# Side-chain changes in a minibinder against a DUF4314 protein

The target was a DUF4314 domain-containing protein from Oscillospiraceae.

Target sequence: MANLGLIPTRDCVQRICEAFPEGSEVELIWMDDVYHKIPRGTRGKVVRVDAIGTIFVHWENGSGLGVVWNSDIVRNVQTGVVSNTLWDDGNPPKNL

Starting binder sequence: LNLNKHYSPKTTIKIIKIMKKYTLIINFIKRHFGESPADDDIKLKLVEKLMSLMETEILKVIN

Modelled complex:
Amino acid sequence: MANLGLIPTRDCVQRICEAFPEGSEVELIWMDDVYHKIPRGTRGKVVRVDAIGTIFVHWENGSGLGVVWNSDIVRNVQTGVVSNTLWDDGNPPKNL
Amino acid sequence: LNLNKHYSPKTTIKIIKIMKKYTLIINFIKRHFGESPADDDIKLKLVEKLMSLMETEILKVIN
């Protein structure tokens, strides 16, 4: 089955897991969800990364919404890593 | 499924509409379910099933 941009590669999931370990503090950069608005800049702690690259977060506003691969974007507050730089389908920023 | 082919404007619109429908459903599932590891297998199977249904629907439009 062709990948239609909906399931990340295993390597991508591994990169996300390594960049967003359980307990990491994250900041929401972008969430493409019309039903449940979490303001940009909201902080949270990573619960886990699942098999399809979703980063589940315990947000400071009480939400448990996941950060969807190829749609939503968070930043690791400690390391500065931005989640979309790890995706398969982009041209990630080149090293400086 | 070969999305690299050039399709007529009418066919392209139909494909985009199908993809938008399934992507909305799939992303809702991704975002709202699976906080527990116990849900991983069923979540993956559900998403894969929806992708298969999307592909089938697109193939009917292009064939």
């Amino acid at each position: 089955m062709a990948n239609l941009g909906l399931i990340p590669t295993r390597d991508c999931v591994q990169r996300i897991c390594e960049a967003f370990p359980e307990g990491s503090e994250v900041e929401l950069i972008w969430m493409d969800d019309v039903y449940h608005k979490i303001p940009r800049g909201t902080r949270g702690k990573v619960v886990r990364v699942d098999a399809i690259g979703t980063i589940f977060v315990h947000w400071e506003n009480g939400s448990g919404l996941g950060v969807v691969w190829n749609s939503d974007i968070v930043r690791n507050v400690q390391t500065g890593v931005v989640s979309n730089t790890l995706w398969d389908d982009g041209n990630p920023p080149k090293n400086l | 499924l070969n999305l690299n082919k050039h399709y007529s404007p009418k066919t392209t619109i139909k494909i985009i509409k199908i993809m938008k429908k399934y992507t909305l459903i799939i992303n809702f599932i991704k975002r709202h379910f699976g906080e527990s590891p116990a849900d991983d297998d069923i979540k993956l199977k559900l998403v894969e099933k929806l992708m298969s249904l999307m592909e089938t629907e697109i193939l009917k439009v292009i064939n």

Nothing was measured at the bench: all structures and effects on binding are computed predictions.

## K43W

The starting binder served as the first parent. Its K43, in helix 2, formed a salt bridge with target D50 and lay against target I52. With tryptophan there, predicted binding was about the same, and the parent was kept. W43 retained the I52 contact without the salt bridge, suggesting that the charge pair was dispensable or that added nonpolar surface made up for it.

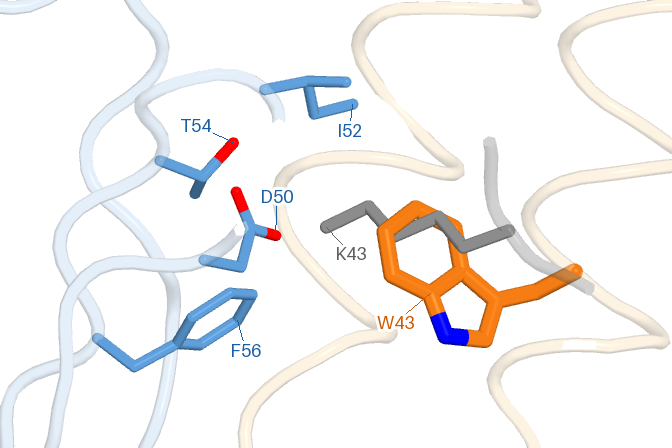
K43W near target D50, I52, T54 and F56, with the old side chain in gray, the new one in orange and target residues in blue. These views use one predicted model apiece and draw its polar contacts as dashes; only those that persist from model to model count as bonds in the text.

## L53Q

Binder L53, in helix 2, had no consistent contact with the target. A change to glutamine made little difference to predicted binding and was not carried forward. Q53 also found no partner, as would be expected for a position outside the interface.

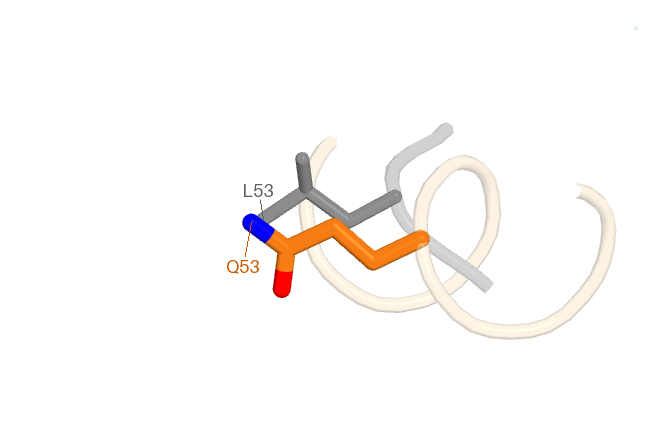
L53Q, with no target residue near enough to be shown.

## H32A

In helix 1, binder H32 rested against target L65. Trimming it to alanine weakened predicted binding, so the histidine stayed. A32 only grazed L65, and its methyl group was probably too short to cover the leucine as the ring had.

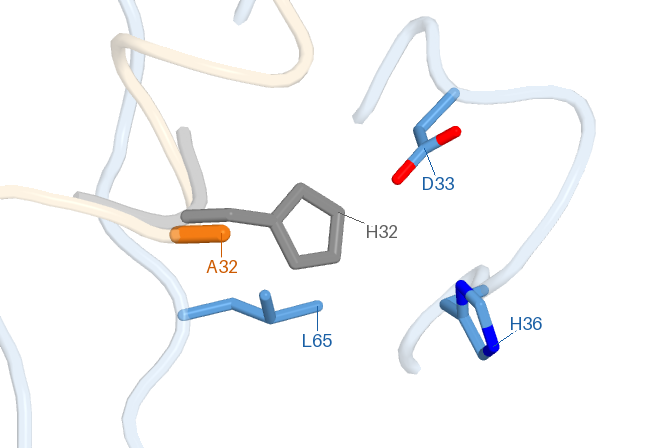
H32A beside target D33, H36 and L65.

## R31N

This variant put asparagine in place of binder R31, in helix 1. The arginine formed salt bridges with target D33 and D72, a hydrogen bond to the backbone of target D32, and a main-chain hydrogen bond with target G66. It also lay against target M31, D33, L65, G66 and V68.

Predicted binding was far weaker, and the change was dropped. The variant could not be placed reliably on the target, so its contacts are unknown. A short, neutral amide presumably could not replace arginine's reach and charge between the aspartates.

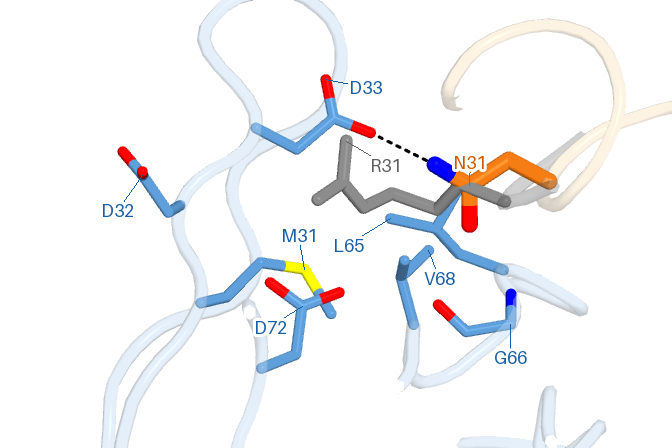
R31N among target M31, D32, D33, L65, G66, V68 and D72.

## R31K

Lysine next replaced the same arginine between target D33 and D72. The variant was predicted to bind more weakly, and R31 remained. K31 kept the salt bridges and the main-chain bond to target G66, but lost the hydrogen bond to target D32 and the contact with target M31. Charge therefore seemed to be only part of the requirement: arginine's flat guanidinium group can donate hydrogen bonds over a wider span than lysine's amine.

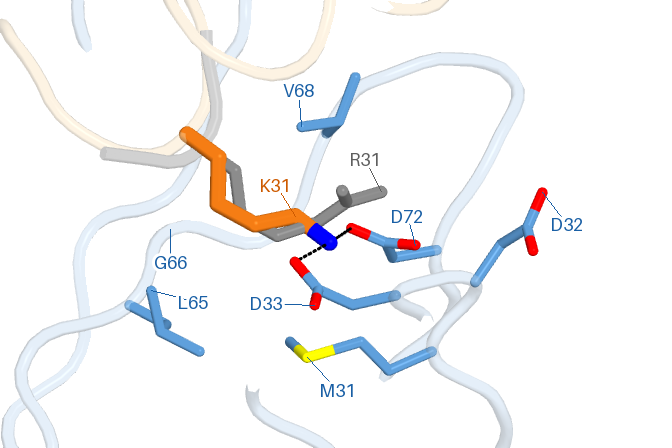
R31K with target residues including M31, D32, D33 and D72.

## E48Q

Binder E48, in helix 2, only brushed target M1 and I7. Its neutral counterpart, glutamine, left predicted binding essentially unchanged, and the parent stood. Q48 made no lasting target contact, so removing the charge alone apparently offered little.

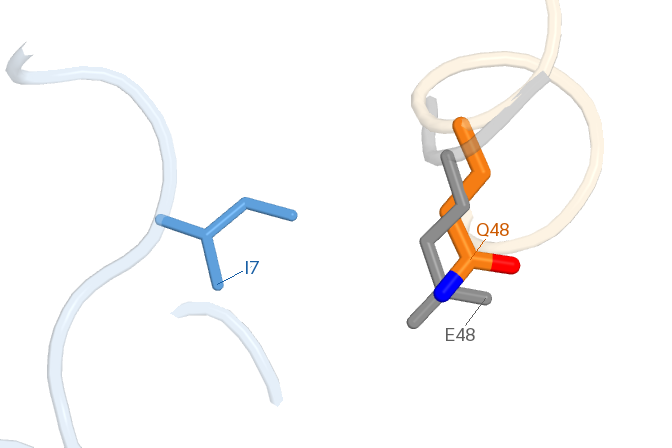
E48Q next to target I7.

## N27W

Tryptophan replaced binder N27, a helix 1 residue in faint contact with target V68 and S71. Predicted binding became weaker, and the variant was set aside. W27 lay against target D33 and V68, and binder K30 and R31 gained hydrogen bonds to the target. These added contacts do not explain the result, although crowding the charged D33 with a bulky ring may have carried a cost.

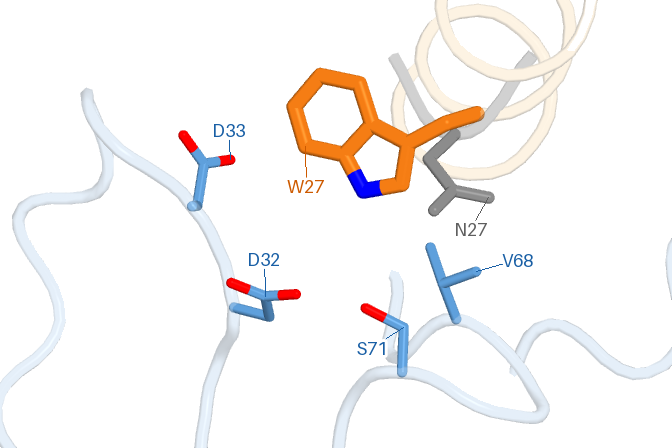
N27W near target D32, D33, V68 and S71.

## E35S

Binder E35, in the loop between the helices, leaned on target F56. The serine variant was predicted to bind about as well as the parent and was not adopted. S35 still touched F56, which suggested that glutamate's length and charge contributed little beside this aromatic ring.

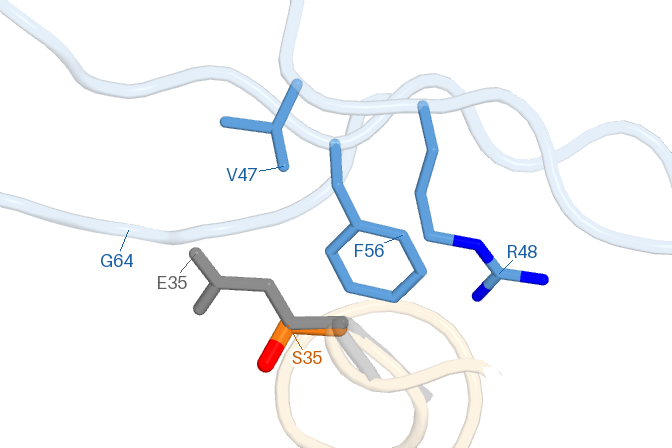
E35S with target V47, R48, F56 and G64.

## R31Y

Here tyrosine replaced binder R31, the partner of target D33, D72 and the D32 backbone. The result was far weaker predicted binding, and arginine was retained. No trustworthy bound arrangement emerged. Tyrosine is large but uncharged and comparatively rigid, so size alone seemed unable to satisfy this acidic site.

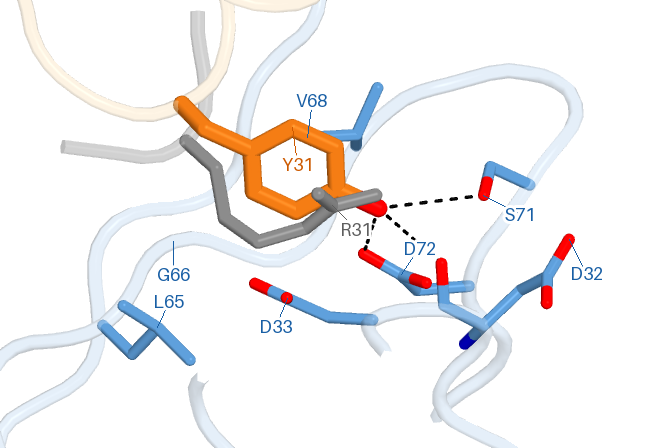
R31Y among target D32, D33, L65, G66, V68, S71 and D72.

## V47A

Binder V47, in helix 2, sat against target I7. With alanine in its place, predicted binding was weaker, so valine stayed. A47 still reached I7; elsewhere, binder D40 gained contact with target A51 and binder R31 lost contact with target M31. The smaller side chain probably buried less of I7, since a contact can persist while becoming less snug.

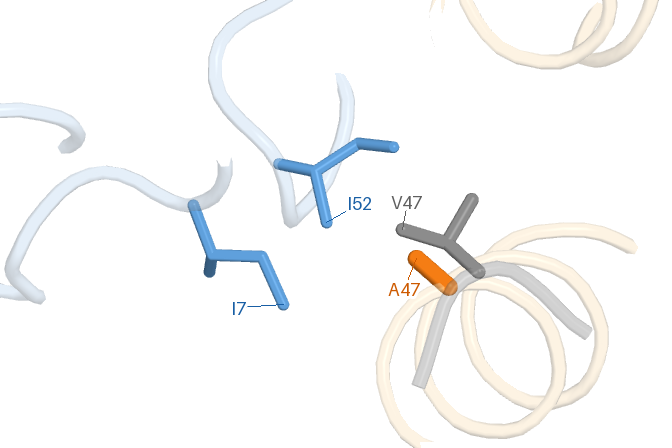
V47A beside target I7 and I52.

## I26F

Binder I26, in helix 1, made only glancing contact with target L6. Phenylalanine gave weaker predicted binding and was not kept. The variant's placement was too uncertain for contacts to supply a reason. One possibility is that the ring disturbed the fit between the binder's own helices.

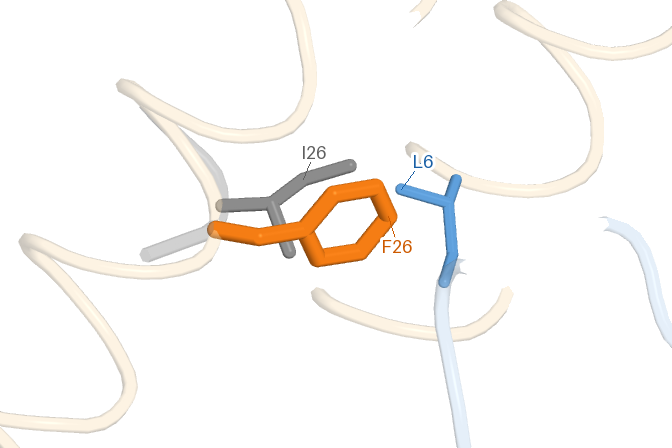
I26F next to target L6.

## H32Q

Glutamine was substituted for binder H32, the neighbor of target L65. Predicted binding held about level, leaving the parent in place. Q32 lightly touched target H36, F56 and L65, while binder R31 lost some of its packing. Taken with H32A, this suggested that the position needed a side chain of some length, though not necessarily a ring.

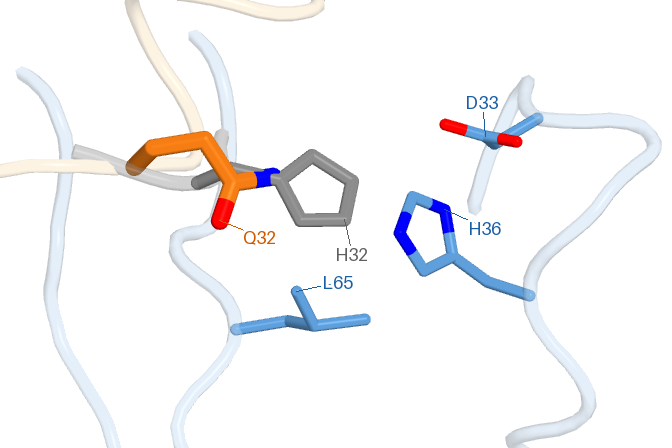
H32Q near target D33, H36 and L65.

## K43H

This change put histidine at binder K43, which paired with target D50 and touched target I52. There was no appreciable shift in predicted binding, and lysine remained. Like tryptophan, the mostly neutral histidine kept the I52 contact and gave up the salt bridge, a further sign that a positive charge was optional here.

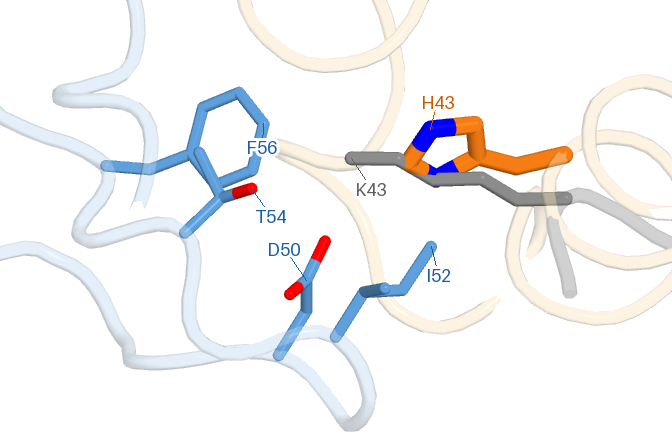
K43H with target D50, I52, T54 and F56.

## H6K

Binder H6 lay in the N-terminal loop without a regular partner on the target. Predicted binding was similar with lysine, and the change was not taken up. K6 did not engage the target either, so its charge probably had nothing close by to act on.

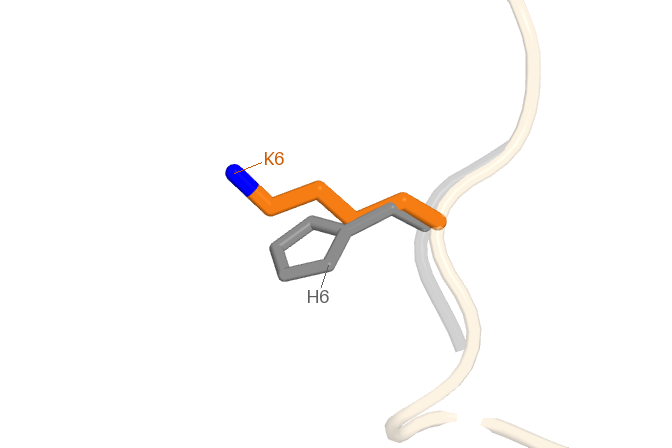
H6K, with no target residue within drawing distance.

## M54W

In helix 2, binder M54 contacted target L4. Enlarging it to tryptophan weakened predicted binding, and methionine was kept. W54 still met L4, but binder L3 lost its contact with that residue, and binder M51 lost target M1. Both losses had also occurred with the harmless L53Q and E35S, so they do not account for the outcome. A flexible methionine may simply have fitted this spot better than a rigid indole.

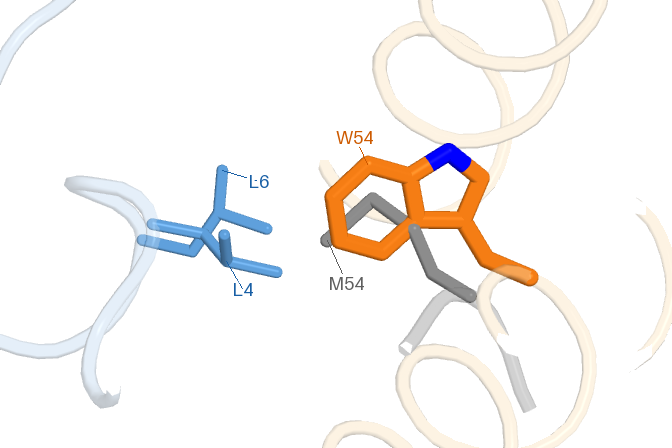
M54W beside target L4 and L6.

## P37A

Binder P37, near the start of helix 2, rested on target R48. Alanine left predicted binding much as it was, and the parent was unchanged. A37 scarcely reached R48, implying that neither the proline's contact nor its constraint on the backbone mattered greatly.

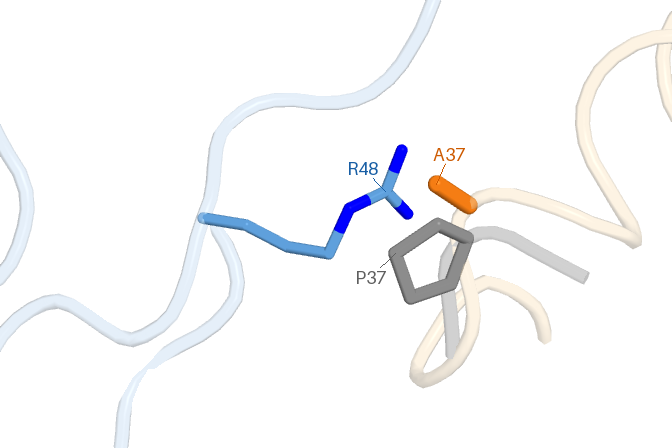
P37A next to target R48.

## E35F

Phenylalanine replaced binder E35, the loop residue lying on target F56. Predicted binding was stronger, and this variant became the parent. F35 kept the F56 contact and also reached target V47, H58 and G64. Because serine had removed the same charge without benefit, the gain most likely came from the ring covering a largely nonpolar patch.

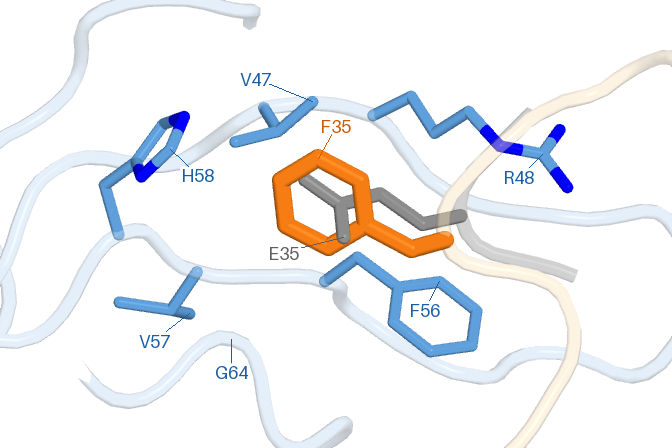
E35F among target V47, R48, F56, V57, H58 and G64.

## K43E

In the parent carrying E35F, binder K43 still formed its salt bridge with target D50. Reversing the charge with glutamate made predicted binding far weaker, and the change was discarded. E43 had no stable target contact. Binder F35 shifted from target V47 and F56 toward D50 and I52, and binder G34 lost its backbone hydrogen bond to target R48.

Tryptophan and histidine had been tolerated in the earlier parent, so the missing salt bridge was unlikely to be the whole cause. Repulsion from target D50, already close to binder D40, probably unsettled this part of the interface.

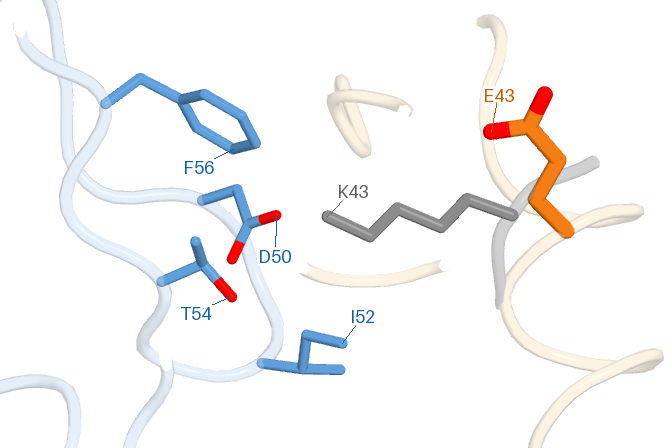
K43E near target D50, I52, T54 and F56.

## E48F

Binder E48 only skimmed target M1 in the parent carrying E35F. With phenylalanine at this helix 2 position, predicted binding grew stronger, and the change was carried forward. F48 settled against target M1 and I7, and binder L44 gained contact with target I52, although binder F35 lost target H58. Since glutamine had made no difference earlier, the likely benefit was nonpolar contact with the target's N-terminal segment.

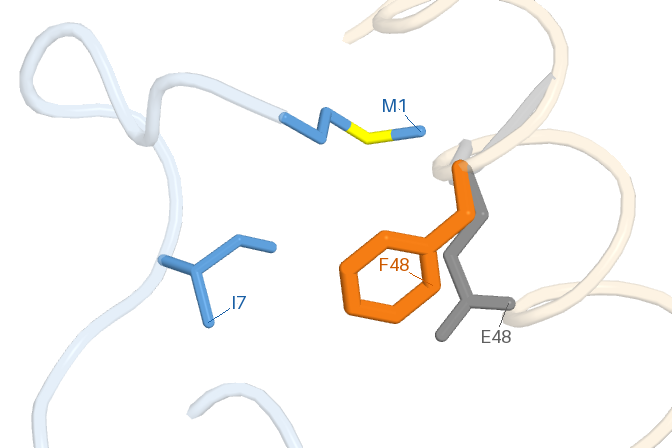
E48F beside target M1 and I7.

## E35F/E48F and what the target wants

The best design overall was E35F/E48F. Its predicted binding was far stronger than that of the starting binder, and its interface was modelled with confidence.

Final binder sequence: LNLNKHYSPKTTIKIIKIMKKYTLIINFIKRHFGFSPADDDIKLKLVFKLMSLMETEILKVIN

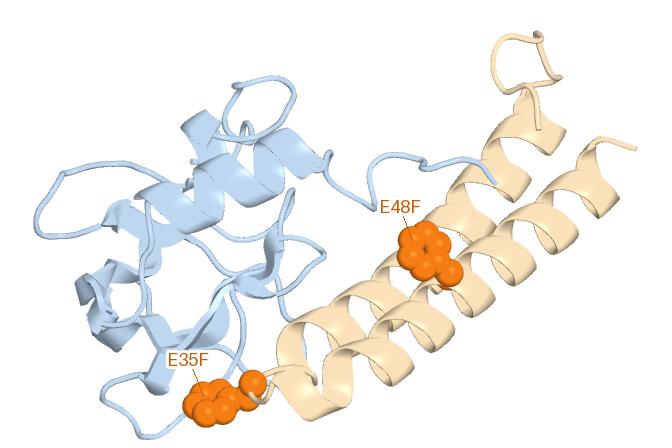
The final complex, with the target in pale blue, the binder in pale orange and the side chains changed by E35F/E48F as orange spheres.

The predictions favor arginine at binder position 31, where it can pair with target D33 and D72 while bonding to the D32 backbone. Lysine was only a partial substitute, and asparagine and tyrosine fared far worse. Next to it, binder position 32 appears to need a side chain the size of histidine or glutamine near target L65. Binder K30, G34 and D40 also made polar contacts with the target, but were never varied.

They also favor nonpolar side chains over two hydrophobic areas. Phenylalanine at binder position 35 suits target V47 and F56, while binder V47, F48 and M54, alongside the untested M51, cover the target's N-terminal M1, L4, L6 and I7. Both gains came from replacing a glutamate with an aromatic ring where nonpolar target surface lay within reach.

The predictions argue against negative charge at binder position 43, facing target D50, although neutral residues were accepted there. They also disfavor trimming binder positions 32 or 47 to alanine, and adding aromatic bulk at 26, 27 or 54.